Engineer: The target is a conserved domain protein from Prevotella.

Target sequence: METKHQKIPADWAFCFLDGCRRKKECIRYQLGCNLPDDMEICKTVAPPVLGKPSCPRFLKAETVQVAYGFSHIFYDVKSRHSAGMRSAIRTYLGGKGTYYRYLHGEQPLMPEQQQWIRQLFAGYGYSGNVEFDRYADLPRLYAADS

Starting minibinder sequence: NPEVEAIKKTIENYIKEFVGIFNKVKDDMSEDEFTALMGYIIMLRGIINNLPPKERKEYGKILKKLLKELLKAKKEARARRQ

Predicted structure:
């Protein structure tokens, strides 16, 4: 399932509650207004939350800059460093299958992941900016870290 | 000092990530897993060097301990595979 350039997990909850006073600030309501045409069934925020002082399922609509692909970041890296750095990124990103999805720009790198990769390069002594292949602004679908 | 506290939080988060991975793999560590964990050591050293002398000494001791445990686990894994 995709909304614009971002996958939404199958059990992620949308919101259709028109009575919510914060609906225009909530990403669940905003995405509920623009469901994919092929979606027939979805999980939703239940109406009893409207009776609470504040919605426990509220997620502020915010945009984060994500990056797609890192096909050129090793161009100036010494060969003796390259294998170790690639292995570290691969482990960080969750293994070899997931690694290639990030490498080829099929899965977005969140800001935290971009910073991790930049810090890896800096730790090896590469002071230049790490330039990812493409950037986009996407809505954040989960609560900012905890 | 807010800048120092932010650096310390980054260090602590990376240590937590290191320890989580290390505990999962320490009994049968592959070469790829060792290399990934060395990546964390290298990053931590760089970040720790940006701290004032007192904090640098404190986190430096932690880093040395993590490296020692990593090298021990690597040596034991190689011995089991030979």
């Amino acid at each position: 399932m995709e909304t614009k350039h971002q996958k939404i997990p199958a059990d992620w909850a949308f919101c259709f509650l028109d009575g919510c006073r914060r609906k225009k600030e909530c990403i669940r309501y905003q995405l509920g207004c623009n469901l994919p045409d092929d979606m027939e069934i979805c999980k939703t925020v239940a109406p009893p939350v409207l009776g609470k002082p504040s919605c426990p399922r509220f997620l502020k609509a915010e945009t984060v800059q994500v990056a797609y692909g890192f096909s050129h970041i090793f161009y100036d890296v010494k060969s003796r460093h390259s294998a170790g750095m690639r292995s570290a990124i691969r482990t960080y990103l969750g293994g070899k299958g997931t690694y290639y999805r990030y490498l080829h720009g099929e899965q977005p790198l969140m800001p935290e992941q971009q910073q991790w990769i930049r810090q890896l390069f800096a730790g090896y002594g590469y002071s230049g900016n790490v330039e990812f292949d493409r950037y986009a602004d996407l809505p954040r679908l989960y609560a900012a870290d905890s | 000092n807010p800048e120092v506290e932010a650096i310390k939080k980054t260090i602590e988060n990376y240590i937590k990530e290191f320890v989580g991975i290390f505990n999962k793999v320490k009994d049968d560590m592959s070469e790829d897993e060792f290399t990934a964990l060395m990546g964390y050591i290298i990053m931590l050293r760089g970040i720790i060097n940006n701290l004032p002398p007192k904090e640098r000494k404190e986190y430096g001791k932690i880093l040395k301990k993590l490296l020692k445990e990593l090298l021990k686990a690597k040596k034991e894994a190689r011995a089991r595979r030979q």

Analyst: All structures and outcomes here are computed predictions, not measurements.

Engineer: What happens with lysine in place of the binder's Tyr14?

Analyst: That replacement is predicted to be harmful. Tyr14, on the first helix, rests against the target's Trp116 and Gln119 and hydrogen-bonds to the latter. With lysine, the binder has no reliable placement, perhaps because a flexible, charged chain is a poor substitute for a broad ring. The starting design remains the incumbent, the best so far.

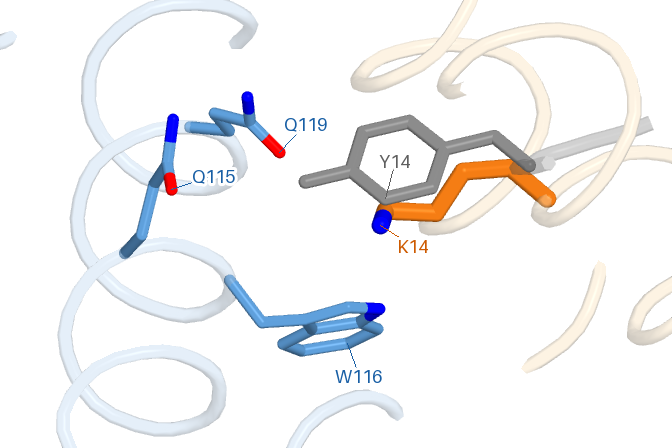
Lysine (orange) in place of the binder's Tyr14 (gray), with the target's Gln115, Trp116 and Gln119 in blue. Here and below, any dashes link polar atoms that lie close in one sampled model; the description keeps to bonds found in a majority of the models.

Engineer: How about lysine in place of Glu17, together with threonine in place of Ile42?

Analyst: The pair is predicted to be harmful. In the incumbent, Glu17 on the first helix only grazes the target's Tyr92 and Trp116, while Ile42 on the second lies against the target's Gly123 and Tyr124. This candidate has no dependable modelled position. Threonine may be too polar for that patch, but either replacement could be responsible.

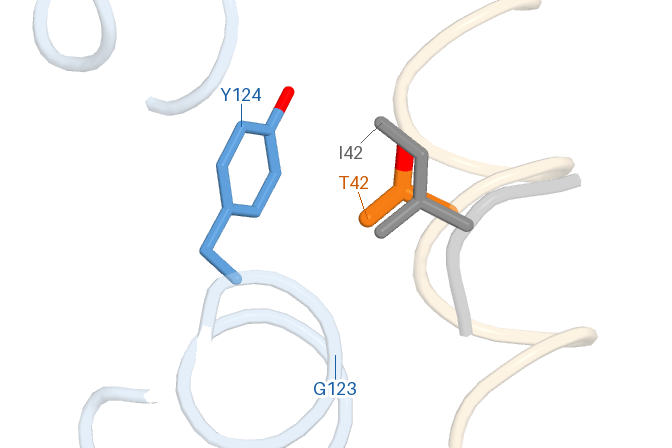
Threonine in place of Ile42, shown with the target's Gly123 and Tyr124.

Engineer: And methionine in place of Ile42, with lysine in place of Ala79?

Analyst: This is also predicted to be harmful, and where the binder sits becomes uncertain. Ala79, on the third helix, has no lasting contact with the target, so suspicion falls on disturbing Ile42's fit against the target's Gly123 and Tyr124. The two effects cannot be separated, though.

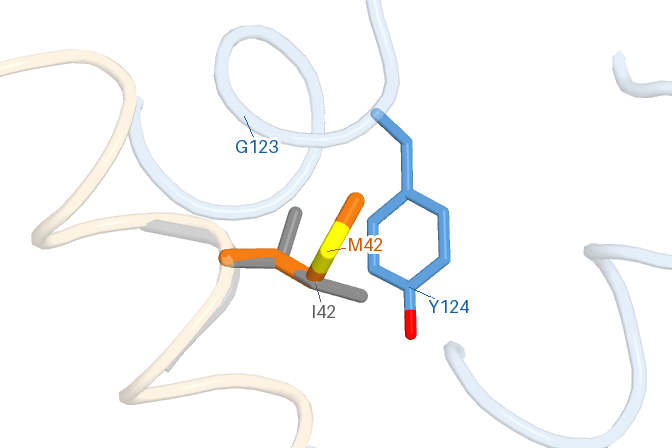
Methionine in place of Ile42, with the target's Gly123 and Tyr124.

Engineer: What does glutamine in place of Glu17 do?

Analyst: It is predicted to be very helpful. Where glutamate merely brushes the target's Tyr92 and Trp116, glutamine forms a hydrogen bond to Trp116. The two side chains are similar in size, but a neutral amide probably settles beside aromatic rings more easily than a carboxylate, which is costly to strip of water. This candidate becomes the incumbent.

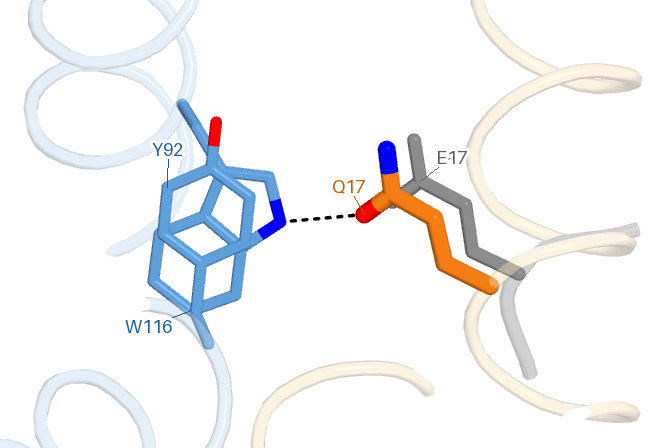
Glutamine in place of Glu17, with the target's Tyr92 and Trp116.

Engineer: From there, what about tyrosine in place of Gln17 and glutamine in place of Arg45?

Analyst: Together they are predicted to be very harmful. No convincing arrangement of the complex emerges. The candidate gives up the amide that bonds to the target's Trp116, whereas Arg45, on the second helix, has no consistent target partner. A bulky ring at position 17 is the likelier cause, although it is not tested alone.

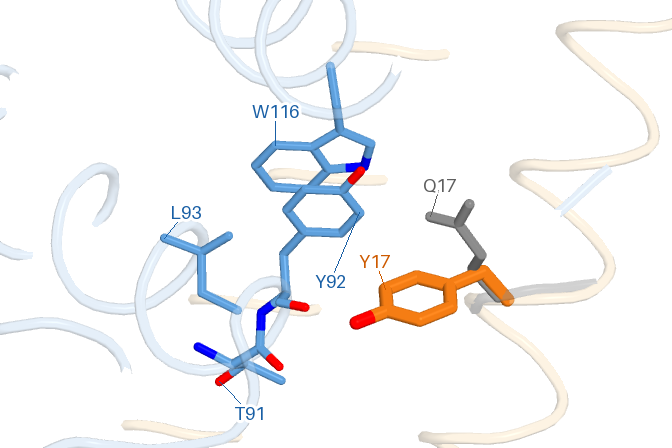
Tyrosine in place of Gln17, laid onto the earlier design's pose, with the target's Thr91, Tyr92, Leu93 and Trp116.

Engineer: How does glutamate in place of Tyr40 fare?

Analyst: The effect is predicted to be harmful. Tyr40, on the second helix, leans on the target's Trp116. Glutamate hardly reaches that residue or the nearby Gln119, and the binder sits differently. As at position 17, a negative charge seems a poor neighbour for this tryptophan, and here aromatic packing is lost too.

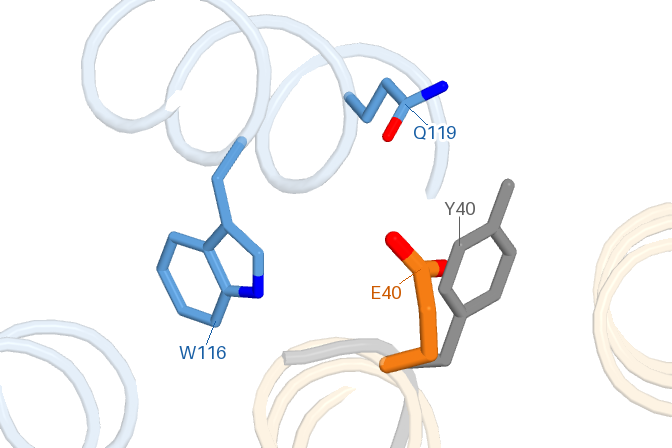
Glutamate in place of Tyr40, with the old binder laid onto the new pose and the target's Trp116 and Gln119 drawn.

Engineer: What about histidine in place of Tyr14?

Analyst: That is predicted to be strongly harmful. Histidine hydrogen-bonds to the target's Gln119 but loses tyrosine's packing against both Trp116 and Gln119. Elsewhere, the binder's Asp32 loses a backbone hydrogen bond to the target's Ser87, and the binder's Ala36 shifts from the target's Thr91 to Ser87. A polar link from a smaller ring apparently cannot make up for the lost packing.

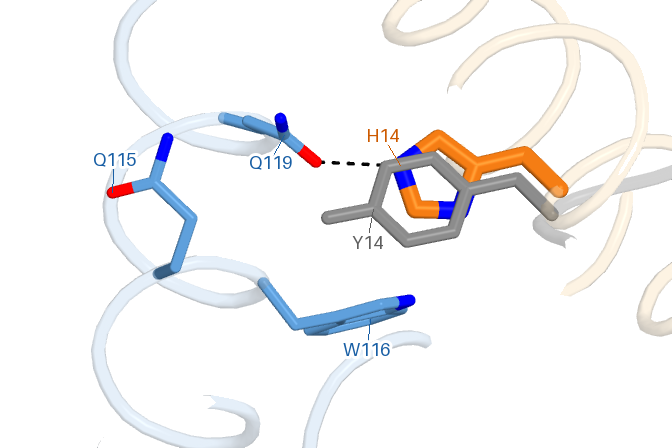
Histidine in place of Tyr14, with the target's Gln115, Trp116 and Gln119.

Engineer: And tyrosine in place of Ile42?

Analyst: Tyrosine is predicted to be harmful there. It lies against the target's Gly123 and Tyr124, as isoleucine does, so the contacts do not explain the decline. The incumbent keeps Ile42.

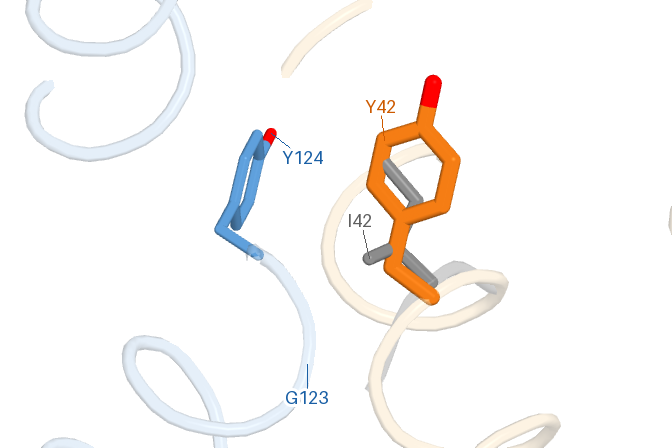
Tyrosine in place of Ile42, with the target's Gly123 and Tyr124.

Engineer: What comes of lysine in place of Asn13, plus arginine in place of Thr35?

Analyst: The combination is predicted to be helpful. On the first helix, Asn13 only skims the target's loop residue Asp145, while lysine rests against the adjacent Ser146. On the second, Thr35 meets the target's Gly84, and arginine extends that contact to Ala83. The binder's Asp32 loses its backbone hydrogen bond to the target's Ser87. Longer reach may explain the gain, but neither replacement can take sole credit. Both carry forward into the new incumbent.

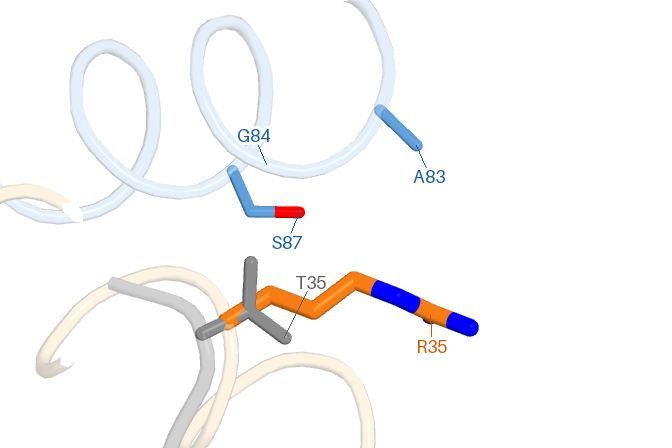
Arginine in place of Thr35, with the target's Ala83, Gly84 and Ser87.

Engineer: What about leucine in place of Ile11?

Analyst: It is predicted to be helpful. Neither side chain at this first-helix position engages the target steadily. However, the binder's Gln17 now nestles against the target's Tyr92, while the binder's Ala36 loses touch with the target's Thr91. The effect seems indirect, possibly through how the binder's helices fit together. Leu11 joins the incumbent.

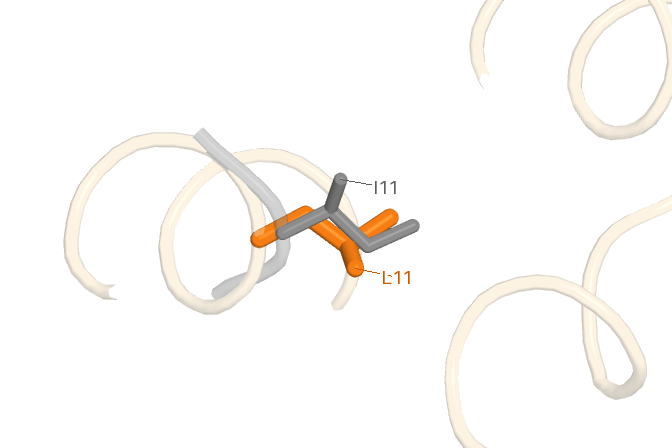
Leucine in place of Ile11, with no target residue near enough to draw.

Engineer: How does phenylalanine in place of Ala36 turn out?

Analyst: This replacement is predicted to be harmful. Ala36, on the second helix, sits against the target's Ser87. Phenylalanine finds no stable partner on the target, and the binder adopts another pose. The likely reading is that a methyl group fits where a large ring has no room.

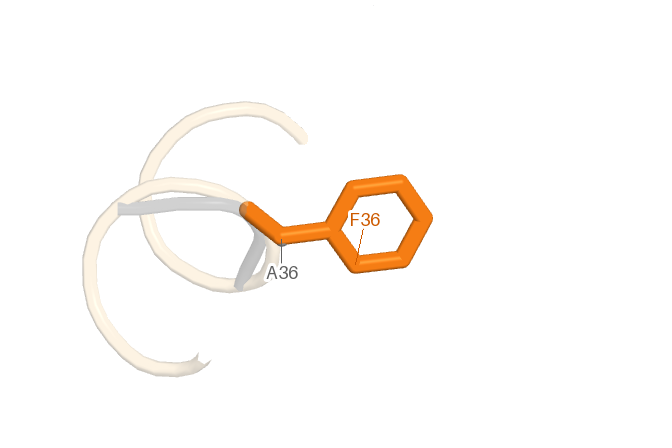
Phenylalanine in place of Ala36, with the old binder laid onto the new pose and no target residue close enough to show.

Engineer: And glutamine in place of Met43?

Analyst: It is predicted to be severely harmful. From the second helix, Met43 spans the target's Trp116, Gln119 and Leu120. With glutamine, the binder cannot be placed with any certainty. The side chains are of comparable length, which suggests that this largely greasy patch needs methionine's nonpolar character.

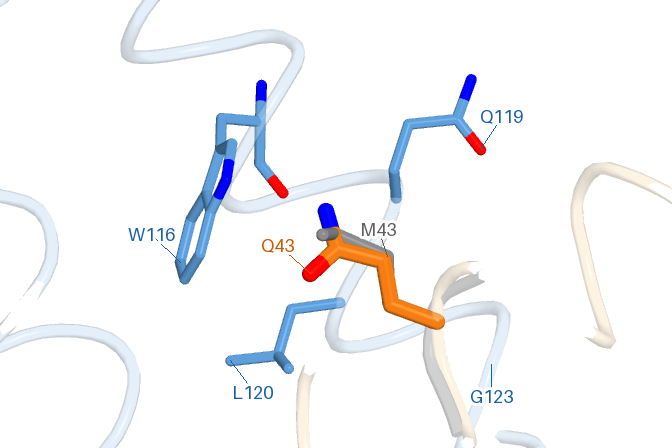
Glutamine in place of Met43, laid onto the earlier design's pose, with the target's Trp116, Gln119, Leu120 and Gly123.

Engineer: What happens with methionine in place of Tyr14?

Analyst: The change is predicted to be harmful. Methionine keeps tyrosine's contact with the target's Gln119 but loses Trp116, and the pose changes. Being hydrophobic does not appear sufficient here, so tyrosine's size and shape probably matter.

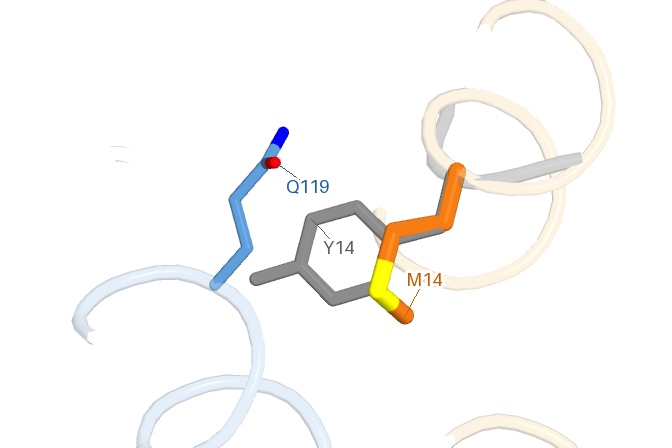
Methionine in place of Tyr14, with the old binder laid onto the new pose and the target's Gln119 drawn.

Engineer: How about lysine in place of Arg35?

Analyst: That is predicted to be harmless, leaving the design about level. Arginine presses against the target's Ala83 and Gly84, while lysine only brushes those residues and Ser87. Close packing here therefore seems dispensable, with either long, positive side chain serving. The incumbent retains arginine.

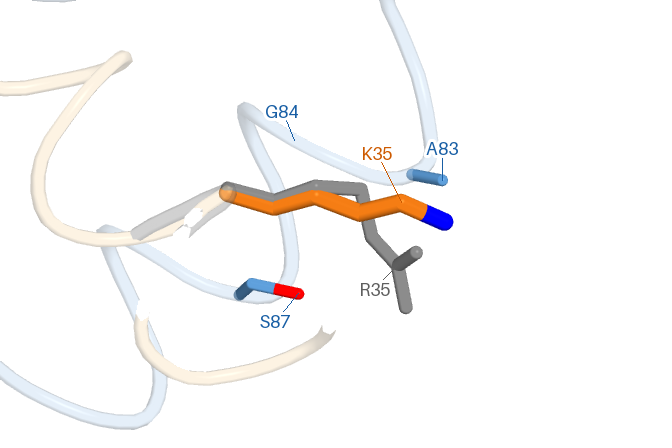
Lysine in place of Arg35, with the target's Ala83, Gly84 and Ser87.

Engineer: And valine in place of Ile42?

Analyst: Valine is predicted to be harmless, with no clear gain. It preserves the contact with the target's Gly123 and Tyr124, and the binder's Ala36 regains the target's Thr91. Like isoleucine, valine is nonpolar and branches next to the backbone, a combination that threonine, methionine and tyrosine lack and that may suit this spot. Ile42 stays.

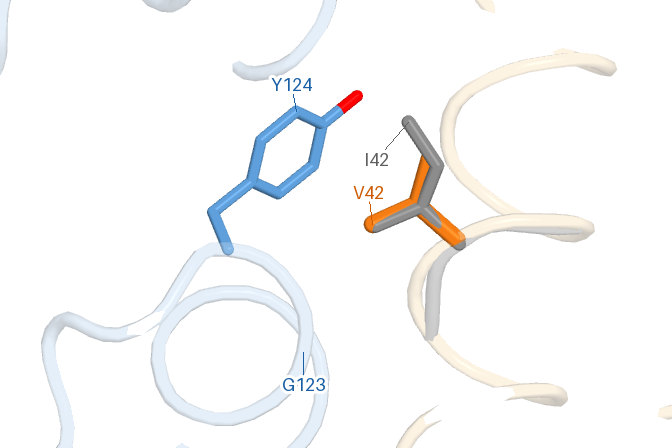
Valine in place of Ile42, with the target's Gly123 and Tyr124.

Engineer: What does serine in place of Asp32 do?

Analyst: It is predicted to be highly harmful. Asp32, on the second helix, forms a salt bridge with the target's Arg90 and a hydrogen bond with its Ser87. Serine holds on to neither, and the binder lies differently. Shorter and uncharged, it presumably removes an anchor that orients this end of the helix.

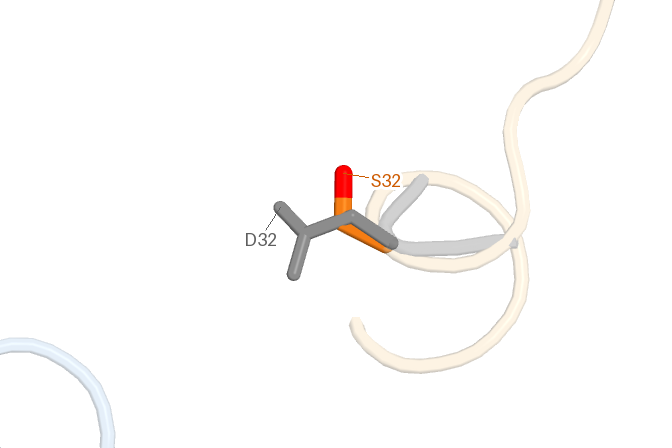
Serine in place of Asp32, with the old binder laid onto the new pose and no target residue within drawing range.

Engineer: What about phenylalanine in place of Tyr14, along with methionine in place of Ile42?

Analyst: That pairing is predicted to be very harmful. In an altered pose, phenylalanine touches the target's Gln119 but no longer Trp116. Methionine meets the target's Ala88 and Thr91, leaving isoleucine's partners Gly123 and Tyr124. Since Met42 also appears in an earlier unfavorable candidate, this result does not establish that tyrosine's hydroxyl is essential.

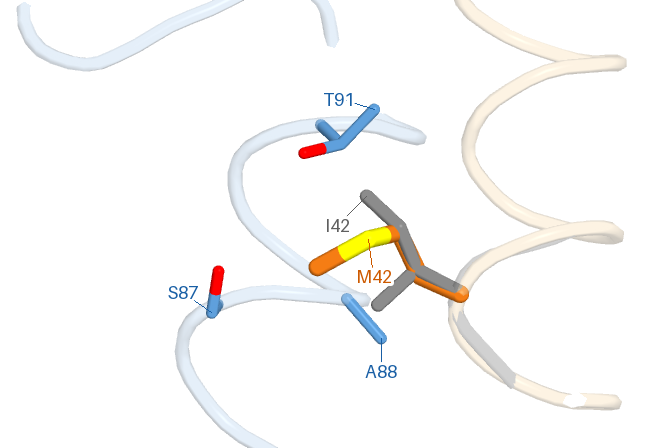
Methionine in place of Ile42, with the old binder laid onto the new pose and the target's Ser87, Ala88 and Thr91 drawn.

Engineer: Which candidate ranks best overall?

Analyst: The incumbent, with leucine in place of Ile11, lysine in place of Asn13, glutamine in place of Glu17 and arginine in place of Thr35. It is predicted to be far better than the start, and its interface is modelled with confidence.

Its sequence: NPEVEAIKKTLEKYIKQFVGIFNKVKDDMSEDEFRALMGYIIMLRGIINNLPPKERKEYGKILKKLLKELLKAKKEARARRQ

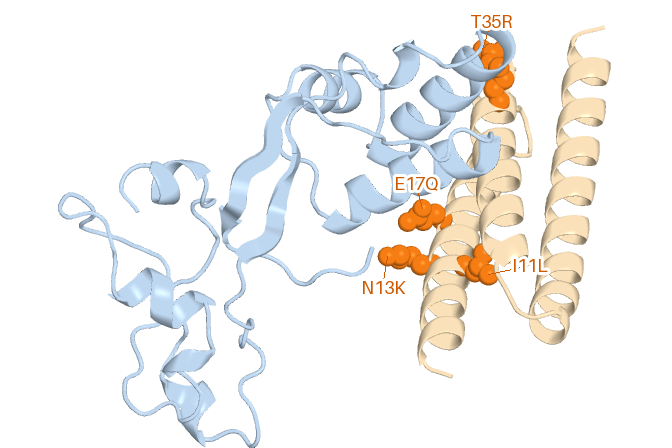
The whole final complex, with the target pale blue, the binder pale orange and side chains that differ from the start as orange spheres.

Engineer: So what does this target want from a binder?

Analyst: The predictions favor surrounding the target's Trp116 with uncharged side chains: tyrosines at binder positions 14 and 40, a nonpolar methionine at 43, and a hydrogen-bonding glutamine at 17. They also favor aspartate at binder position 32, paired with the target's Arg90 and Ser87, and isoleucine or valine at 42, against the target's Gly123 and Tyr124.

Around those anchors, they favor a small residue at binder position 36, leucine at 11, and lysine at 13 together with arginine or lysine at 35. The binder's Ile21 and Ile47 rest on the target's Thr91 and Gln119 respectively, though no candidate varies them.

They argue against lysine, histidine or methionine at binder position 14, negative charge at 17 or 40, bulky rings at 36 or 42, a polar amide at 43, and giving up the carboxylate at 32.